# Designing an antibody Fv against a putative pterin-4-alpha-carbinolamine dehydratase

Target, a putative pterin-4-alpha-carbinolamine dehydratase from Piscirickettsiaceae: MTTEIALKDQSCETIEKGSKAMIIPRIESYLSQMPGWDVPLDYQTLTKTFSFKNYHQTVAFVNAITWVAHKEDHHPEICFGYNECKVILTTHSIKGISQNDFIMAAKIDALLD

Starting Fv, numbered sequentially along each chain: VH: QVQLVQSGAEVKKPGSSVKVSCKASGGTDNSNLFSWVRQAPGQGLEWMGWILANTDETNYAQKFQGRVIITADESSNTAYMELNSLKSEDTAVYYCAKLQSIYVYRGGHFDYLDAWIWGQGTMVTVSS VL: DIVLTQTPLSLPVSLGDQASISCRSSQSPRHSSRRSYLHWYLQKPGQSPKLLIYKASNRESGVPDRFSGSGSGTDFTLKISRVEAEDLGVYFCSQQYSYKPITFGAGTKLELK

Computed backbone of the complex, before any changes:
Amino acid sequence: MTTEIALKDQSCETIEKGSKAMIIPRIESYLSQMPGWDVPLDYQTLTKTFSFKNYHQTVAFVNAITWVAHKEDHHPEICFGYNECKVILTTHSIKGISQNDFIMAAKIDALLD
Amino acid sequence: QVQLVQSGAEVKKPGSSVKVSCKASGGTDNSNLFSWVRQAPGQGLEWMGWILANTDETNYAQKFQGRVIITADESSNTAYMELNSLKSEDTAVYYCAKLQSIYVYRGGHFDYLDAWIWGQGTMVTVSS
Amino acid sequence: DIVLTQTPLSLPVSLGDQASISCRSSQSPRHSSRRSYLHWYLQKPGQSPKLLIYKASNRESGVPDRFSGSGSGTDFTLKISRVEAEDLGVYFCSQQYSYKPITFGAGTKLELK
């Protein structure tokens, strides 16, 4: 049993040179805690689509994500339209998923608390 | 489009080992997942295992656990399958397959679609 | 593990016939946090399997529109509206989810009467 700080309260950290991507059992453990987030079969990206009533709400959410991404220095790919926003998280330097991706996912979810 | 090129056919004696290579080249490739599948003459497809090249994580079919070793060289985009203690019933065509990950925009939505691209196959014949 | 049951195992046809191939999965649809994918492949003699239909109903690039896939849950169907000579061969369904093994059906041989 661990007394880990909640993901949304952690801070993204610099990925050390030579680091490996997160292994599958760890990814699956985090996914079990994060409704609506999904990972493809190759475990390279962490994705979620958010829906809103209108364009204003959608753009406001996008702007909120960019504030968090700037603060954490870890930036998702964001695709959005009138009432949907798709967020795609990955860590390019390791060609896979890192703790930072899950931290960002939790912080993004928390924007809608 | 990504292409998978496998090493050439091999003839082996029972009790020996074989190592088949699979090199991915061409196209824009964003997947780390290689899978190995074999097909004995006149039989169906039998999954052997897969590897994630970025983490070296493997998953082996129970039938092959202890006899198969799957490895990858991420820098050369090449996967390898080694099958030990060969028997005559291991005579088969051995295929590698690599996951092709595609974003598709349909009906105003992005979707993430996973499909396999297959190598040409490598015939391994085990006979005394 | 998932077992995929294909019926029929042999399907004799005349050119121009409609053909229908069934694939049934022994396991429930994907869990809410994970997805599974059912694909259809054609293998002609001496060739590797070629993707026809991915994610149950989507035609791969270059696949004629006489091929269609349908189904959900545990029951899936591949249909060929008018069989042509180039369509002869063995058809396989396959399924995978998360880090589970890839499962293949036993195959259906589409052959001339």

All structures and outcomes here are computed, and none has been confirmed by experiment.

## Step 1

Should I prioritize heavy-chain N32K, E57V and H109N with light-chain S33Y?

Prediction: No, expected binding falls sharply. In the starting design, N32 (CDR-H1) hydrogen-bonds to target Q44 and K95, E57 (CDR-H2) to target I24, and H109 (CDR-H3) to target E84. The variant cannot be placed reliably, so the cause is unclear.

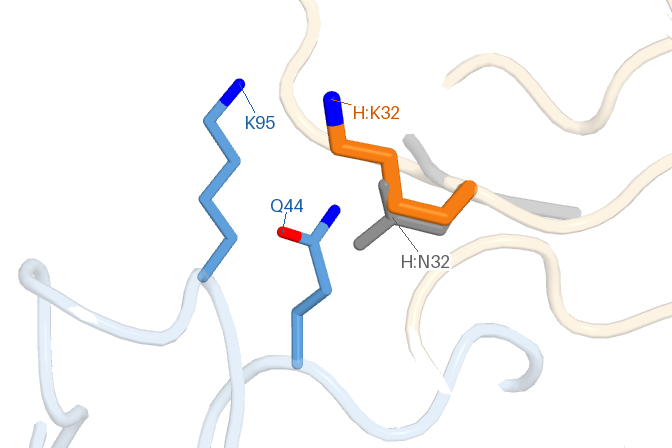
Heavy-chain N32K overlaid on the parent's pose near target Q44 and K95, with the old side chain gray, the new orange and target residues blue. Throughout, dashed lines are the polar contacts of just the one model drawn; some don't hold up in repeat predictions, and the text doesn't count them.

## Step 2

True or false: heavy-chain S101T binds less tightly than the parent.

Prediction: False, it is modelled to bind more tightly. In CDR-H3, serine only grazes target D42, whereas threonine hydrogen-bonds to it and packs against target P40. The added methyl probably supplies that packing and steadies the hydroxyl. Along the loop, Y103 gains a hydrogen bond to target T45, and F110 a backbone bond to target E84. This variant becomes the parent.

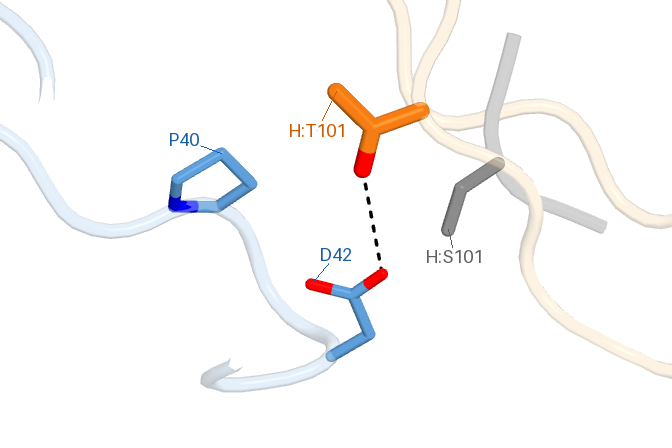
Heavy-chain S101T with target P40 and D42.

## Step 3

We are deciding which designs to keep, so should heavy-chain N30S bind worse than the parent?

Prediction: No, it should bind about the same. Both small polar residues merely brush target Q44 from CDR-H1, so little seems to be at stake. The parent stays.

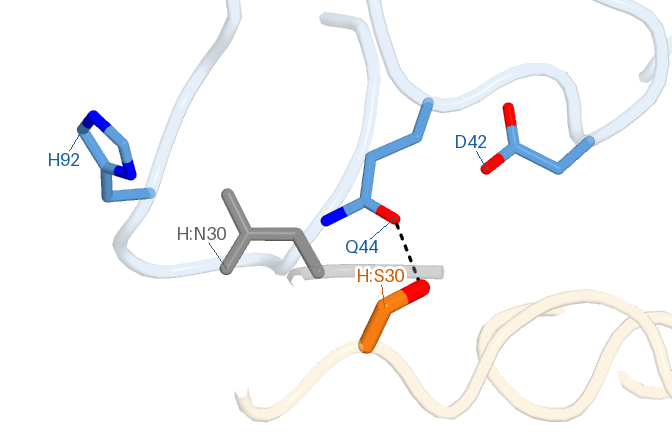
Heavy-chain N30S with target D42, Q44 and H92.

## Step 4

Would heavy-chain N32Q with L99V bind less well than the parent?

Prediction: No, computed binding is about equal. The longer Q32 rests against target Q44 and K95 without asparagine's hydrogen bonds. In CDR-H3, the shorter V99 draws back from target L41 and D42. A new backbone bond from heavy-chain T101 to target D42 may compensate. Neither change is kept.

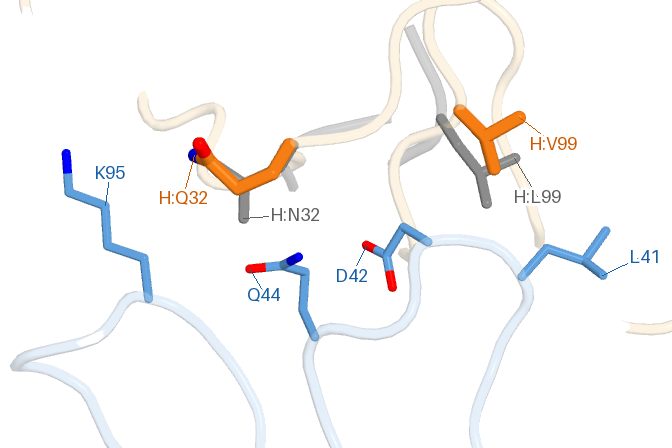
Heavy-chain N32Q and L99V with target L41, D42, Q44 and K95.

## Step 5

What is the expected outcome of heavy-chain T55I and Y105F with light-chain Y37R and Y99F?

Prediction: Probably much weaker binding. Heavy-chain I55 loosens its contact with target A21, and heavy-chain W50 and L52 lose packing on target I24 and Y43, respectively. Light-chain R37 gains a salt bridge to target D38, and F99 adds packing on target I24, but these apparently fail to make up the loss. No single change can be blamed, and the parent stays.

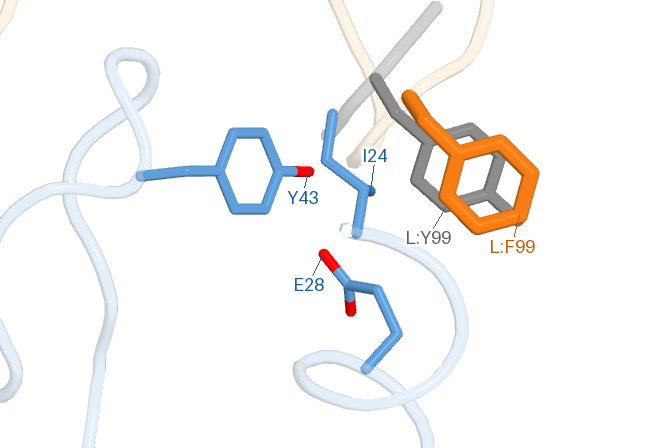
Light-chain Y99F with target I24, E28 and Y43.

## Step 6

Is heavy-chain D111T with Y112R favourable or unfavourable for binding?

Prediction: Strongly unfavourable in the model. In CDR-H3, Y112 hydrogen-bonds to target D38 and lies against D38, P40 and T47, while arginine retains only the P40 contact. T111 loses the backbone bond to target K86, and neighbouring F110 loses its bond to target E84. A flat ring probably suits this surface better than a flexible cation, though either change could unsettle the loop. Both are dropped.

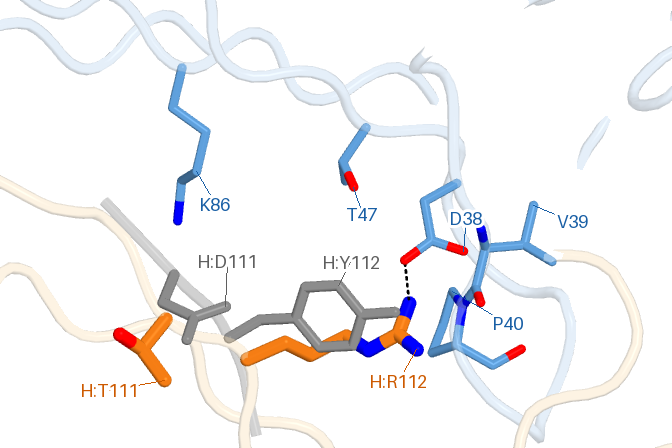
Heavy-chain Y112R and D111T with target D38, P40, T47 and K86.

## Step 7

Should I prioritize heavy-chain N30D with L99V?

Prediction: Yes, expected binding rises. D30 makes a backbone hydrogen bond to target Q44, which asparagine only brushed. V99 gives up target D42 but still packs against L41, where heavy-chain L33 gains contact. Since the new bond uses backbone, the gain may reflect a better-seated CDR-H1. Neither change is tested alone, and both enter the parent.

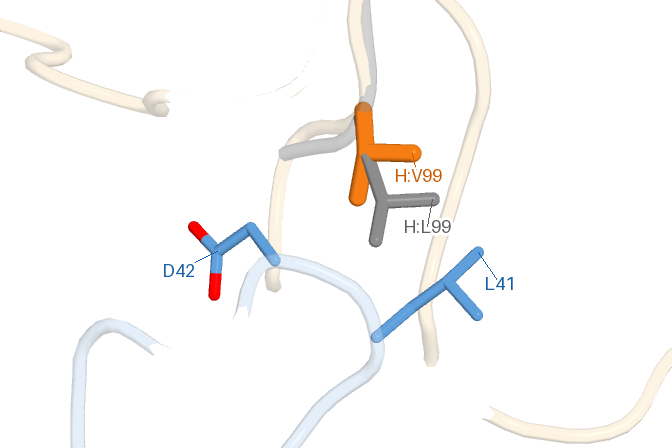
Heavy-chain L99V with target L41 and D42.

## Step 8

True or false: light-chain R34K with Y97R binds less tightly than the parent.

Prediction: False, predicted binding is roughly equal. In CDR-L1, R34 forms salt bridges with target E28 and D38 and bonds to the V39 backbone, while lysine only skims D38. Position 97 in CDR-L3 grazes target L41 either way. The lost bonds appear dispensable, perhaps because exposed charges are also well satisfied by water. The parent stays.

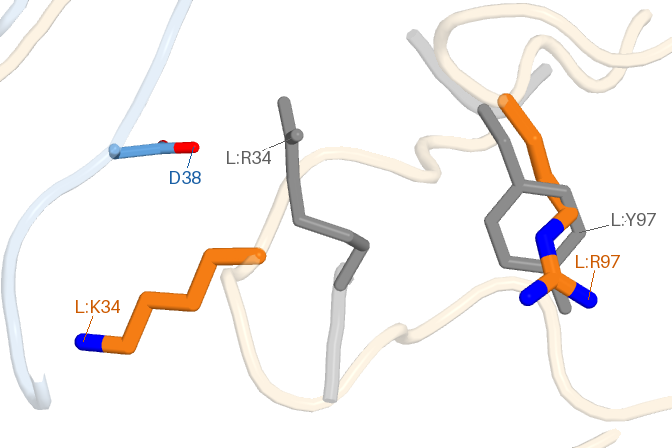
Light-chain R34K and Y97R near target D38, with the parent overlaid on the new pose.

## Step 9

In choosing designs to keep, should we expect heavy-chain S31N with light-chain R34S to bind worse than the parent?

Prediction: Yes, it should bind worse. In CDR-H1, S31 hydrogen-bonds to target D42, which the larger asparagine hardly touches. Light-chain S34 loses all of arginine's contacts. Lysine also gave up the salt bridges without a net cost, so the missing S31 bond or the loss of positive charge is the likelier cause. Neither change is kept.

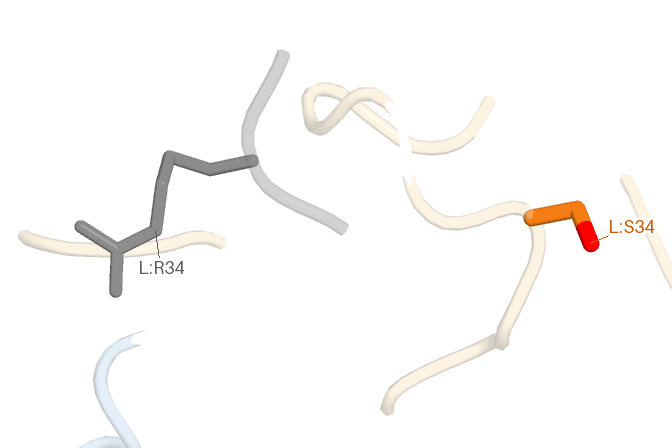
Light-chain R34S, with the parent overlaid on the new pose and no target residue close enough to draw.

## Step 10

Would heavy-chain N54V with Y105D bind less well than the parent?

Prediction: Yes, far less well by computation. In the parent, N54 (CDR-H2) hydrogen-bonds to the backbone of target K95, and Y105 (CDR-H3) skirts target G81 and Y82. Valine has no polar side-chain group, and aspartate replaces a ring with a charge, but without a dependable pose their effects cannot be traced. The parent stays.

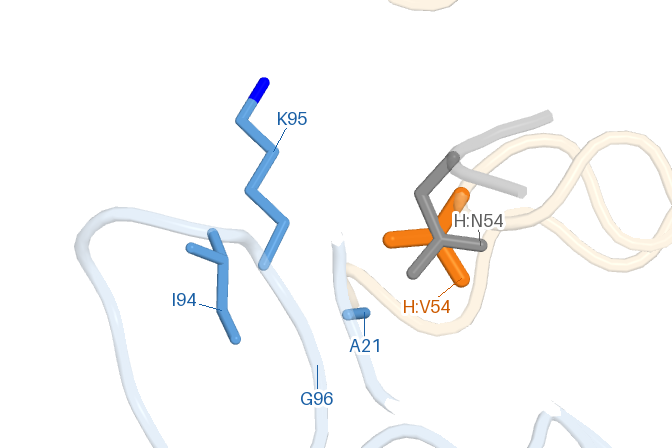
Heavy-chain N54V overlaid on the parent's pose near target A21, I94, K95 and G96.

## Step 11

What is the expected outcome of heavy-chain D30N, L33F, L52N and Y103F?

Prediction: Probably a large drop in binding. N30 loses the backbone bond to target Q44, and bulky F33 only grazes target L41 and D42, where leucine packed. Polar N52 gives up leucine's contacts with target I24, D42 and Y43. F103 still packs on target K86 and I88 but lacks the hydroxyl that bonded to T45. Any of these losses could contribute, and all four changes are dropped.

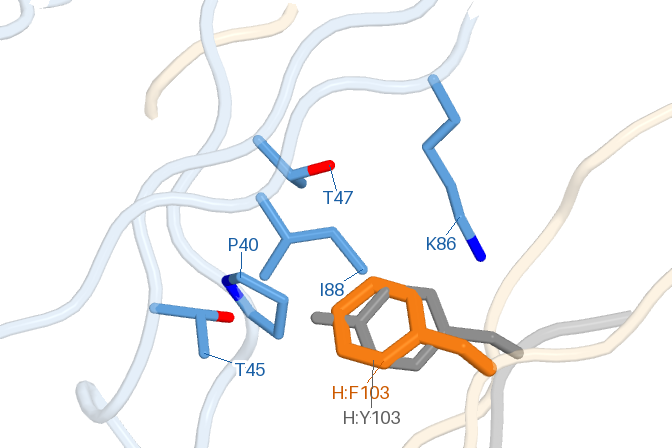
Heavy-chain Y103F with target T45, T47, K86 and I88.

## Step 12

Is heavy-chain F34Y with light-chain R30V, H31K and S33N favourable or unfavourable for binding?

Prediction: Favourable in the model. None of the original residues touches the target steadily, and afterwards only light-chain N33, in CDR-L1, brushes target G36. Contacts do not explain the gain, though an indirect effect on loop shape is possible. All four changes enter the parent.

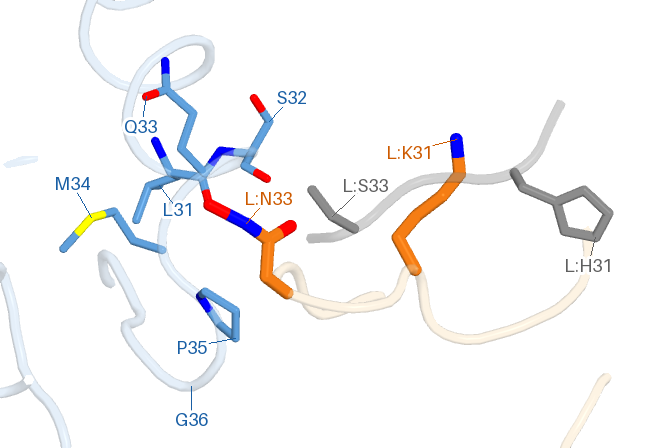
Light-chain S33N and H31K near target residues L31 to G36, with the parent overlaid on the new pose.

## Step 13

Should I prioritize heavy-chain N54V on its own?

Prediction: No, expected binding falls. Valine trades the hydrogen bond to the backbone of target K95 for packing on target A21, and heavy-chain T101 loses its backbone bond to target D42. A small nonpolar contact seems a poor substitute for a well-placed amide. The parent stays.

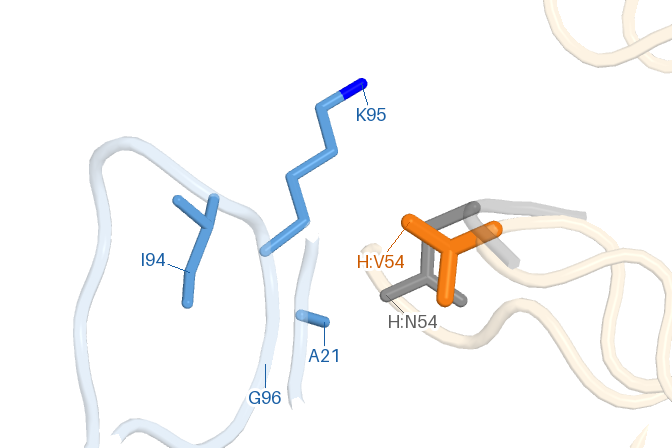
Heavy-chain N54V with target A21, I94, K95 and G96.

## Step 14

True or false: heavy-chain N32L with Y105W binds less tightly than the parent.

Prediction: True, it is modelled to bind far less tightly. L32 lies against target K95 but cannot make asparagine's bond to its backbone, and W105 loses a faint contact with target G81. Glutamine at 32 also lacked that bond without a net cost, so leucine's nonpolar character or tryptophan's bulk may matter more. Both changes are dropped.

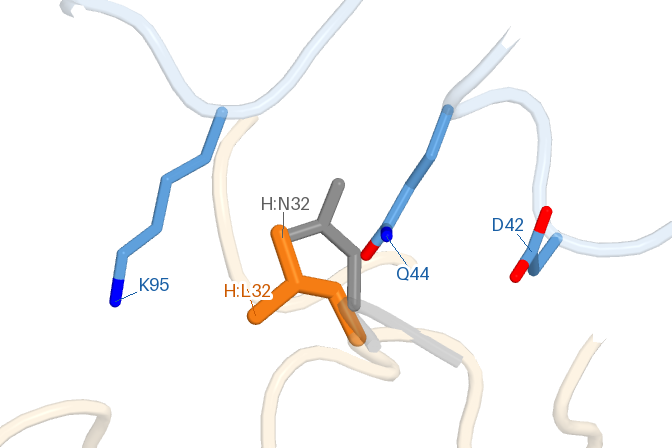
Heavy-chain N32L with target D42, Q44 and K95.

## Step 15

For our choice of designs, should heavy-chain D30N, F110W and D114G with light-chain E60F bind worse than the parent?

Prediction: Yes, it should bind much worse. In CDR-H3, G114 loses aspartate's packing and hydrogen bond with target L41. The larger W110 still packs on target C79 and K86 but no longer on F80 or E84. N30 keeps the bond to target Q44, and light-chain position 60 makes no steady contact, which suggests the CDR-H3 changes as the cause. The parent stays.

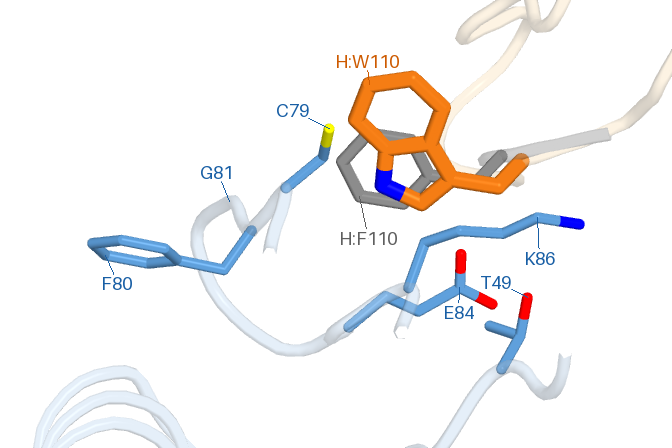
Heavy-chain F110W with target C79, F80, E84 and K86.

## Step 16

Would heavy-chain L52F with light-chain Y99P bind less well than the parent?

Prediction: Yes, computed binding is weaker. F52 keeps leucine's packing on target I24 and Y43 and adds D42. In CDR-L3, P99 keeps target E28 and adds I24. These contacts do not account for the decline, though the larger ring might crowd the site or proline might constrain its loop. Neither change is kept.

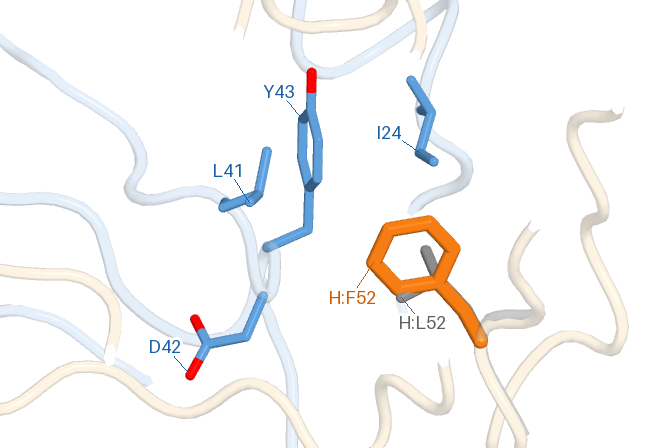
Heavy-chain L52F with target I24, L41, D42 and Y43.

## Step 17

What is the expected outcome of heavy-chain N32D?

Prediction: Probably much weaker binding. Aspartate matches asparagine in size but cannot donate a hydrogen bond to the backbone of target K95. Heavy-chain L33, L52 and T101 also lose contacts with target L41, Y43 and D42, respectively. Since the neutral glutamine variant was tolerated, the negative charge near target D42 is a plausible culprit. The parent stays.

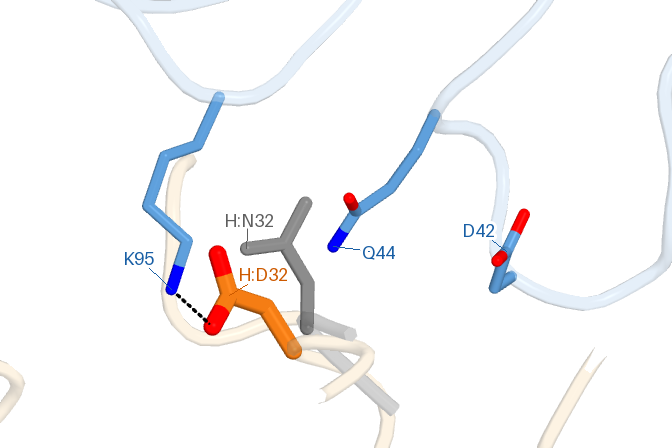
Heavy-chain N32D with target D42, Q44 and K95.

## The best design and what the target wants

The best design comes from step 12 and carries heavy-chain N30D, F34Y, L99V and S101T with light-chain R30V, H31K and S33N. It is predicted to bind far better than the starting design, with a confidently modelled interface.

Final sequences: VH: QVQLVQSGAEVKKPGSSVKVSCKASGGTDDSNLYSWVRQAPGQGLEWMGWILANTDETNYAQKFQGRVIITADESSNTAYMELNSLKSEDTAVYYCAKVQTIYVYRGGHFDYLDAWIWGQGTMVTVSS VL: DIVLTQTPLSLPVSLGDQASISCRSSQSPVKSNRRSYLHWYLQKPGQSPKLLIYKASNRESGVPDRFSGSGSGTDFTLKISRVEAEDLGVYFCSQQYSYKPITFGAGTKLELK

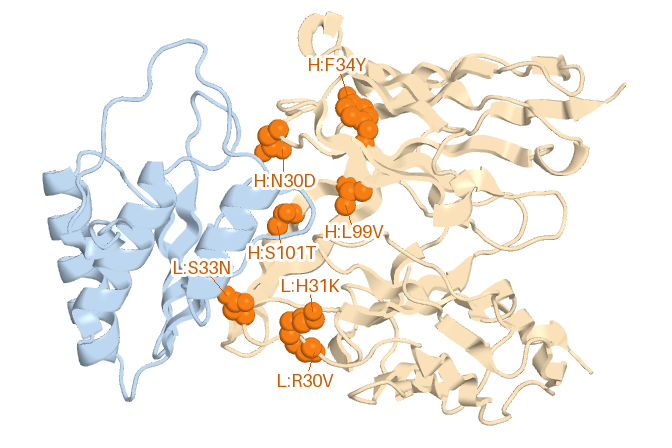
The final complex, with the target pale blue, the binder pale orange and side chains that differ from the start as orange spheres.

The predictions favour a binder whose CDR-H3 grips the target's D38 to T45 loop and the adjoining strands. Heavy-chain T101, the one improvement isolated by a single change, offers a hydroxyl to target D42 and packing to P40. Heavy-chain Y103 and Y112 combine ring packing with hydrogen bonds to target T45 and D38. Heavy-chain F110 covers target C79, F80 and K86, while H109 bonds to target E84 and D114 to the backbone of target L41.

In the other heavy-chain loops, the predictions favour neutral amides at 32 and 54, facing the backbone of target K95, with D30 bonded to target Q44. Leucines at 33 and 52 suit the nonpolar surfaces of target L41, I24 and Y43, and W50 and E57 also lie against I24. The light chain contributes less directly, with S98 on target Y43 and Y99 on target E28.

The clearest changes to avoid are heavy-chain N32D and N54V, each predicted to weaken binding on its own. Replacing the CDR-H3 aromatics or the two leucines also looks unpromising, although those changes come only in combinations. Extra packing or a new salt bridge does not by itself ensure better predicted binding.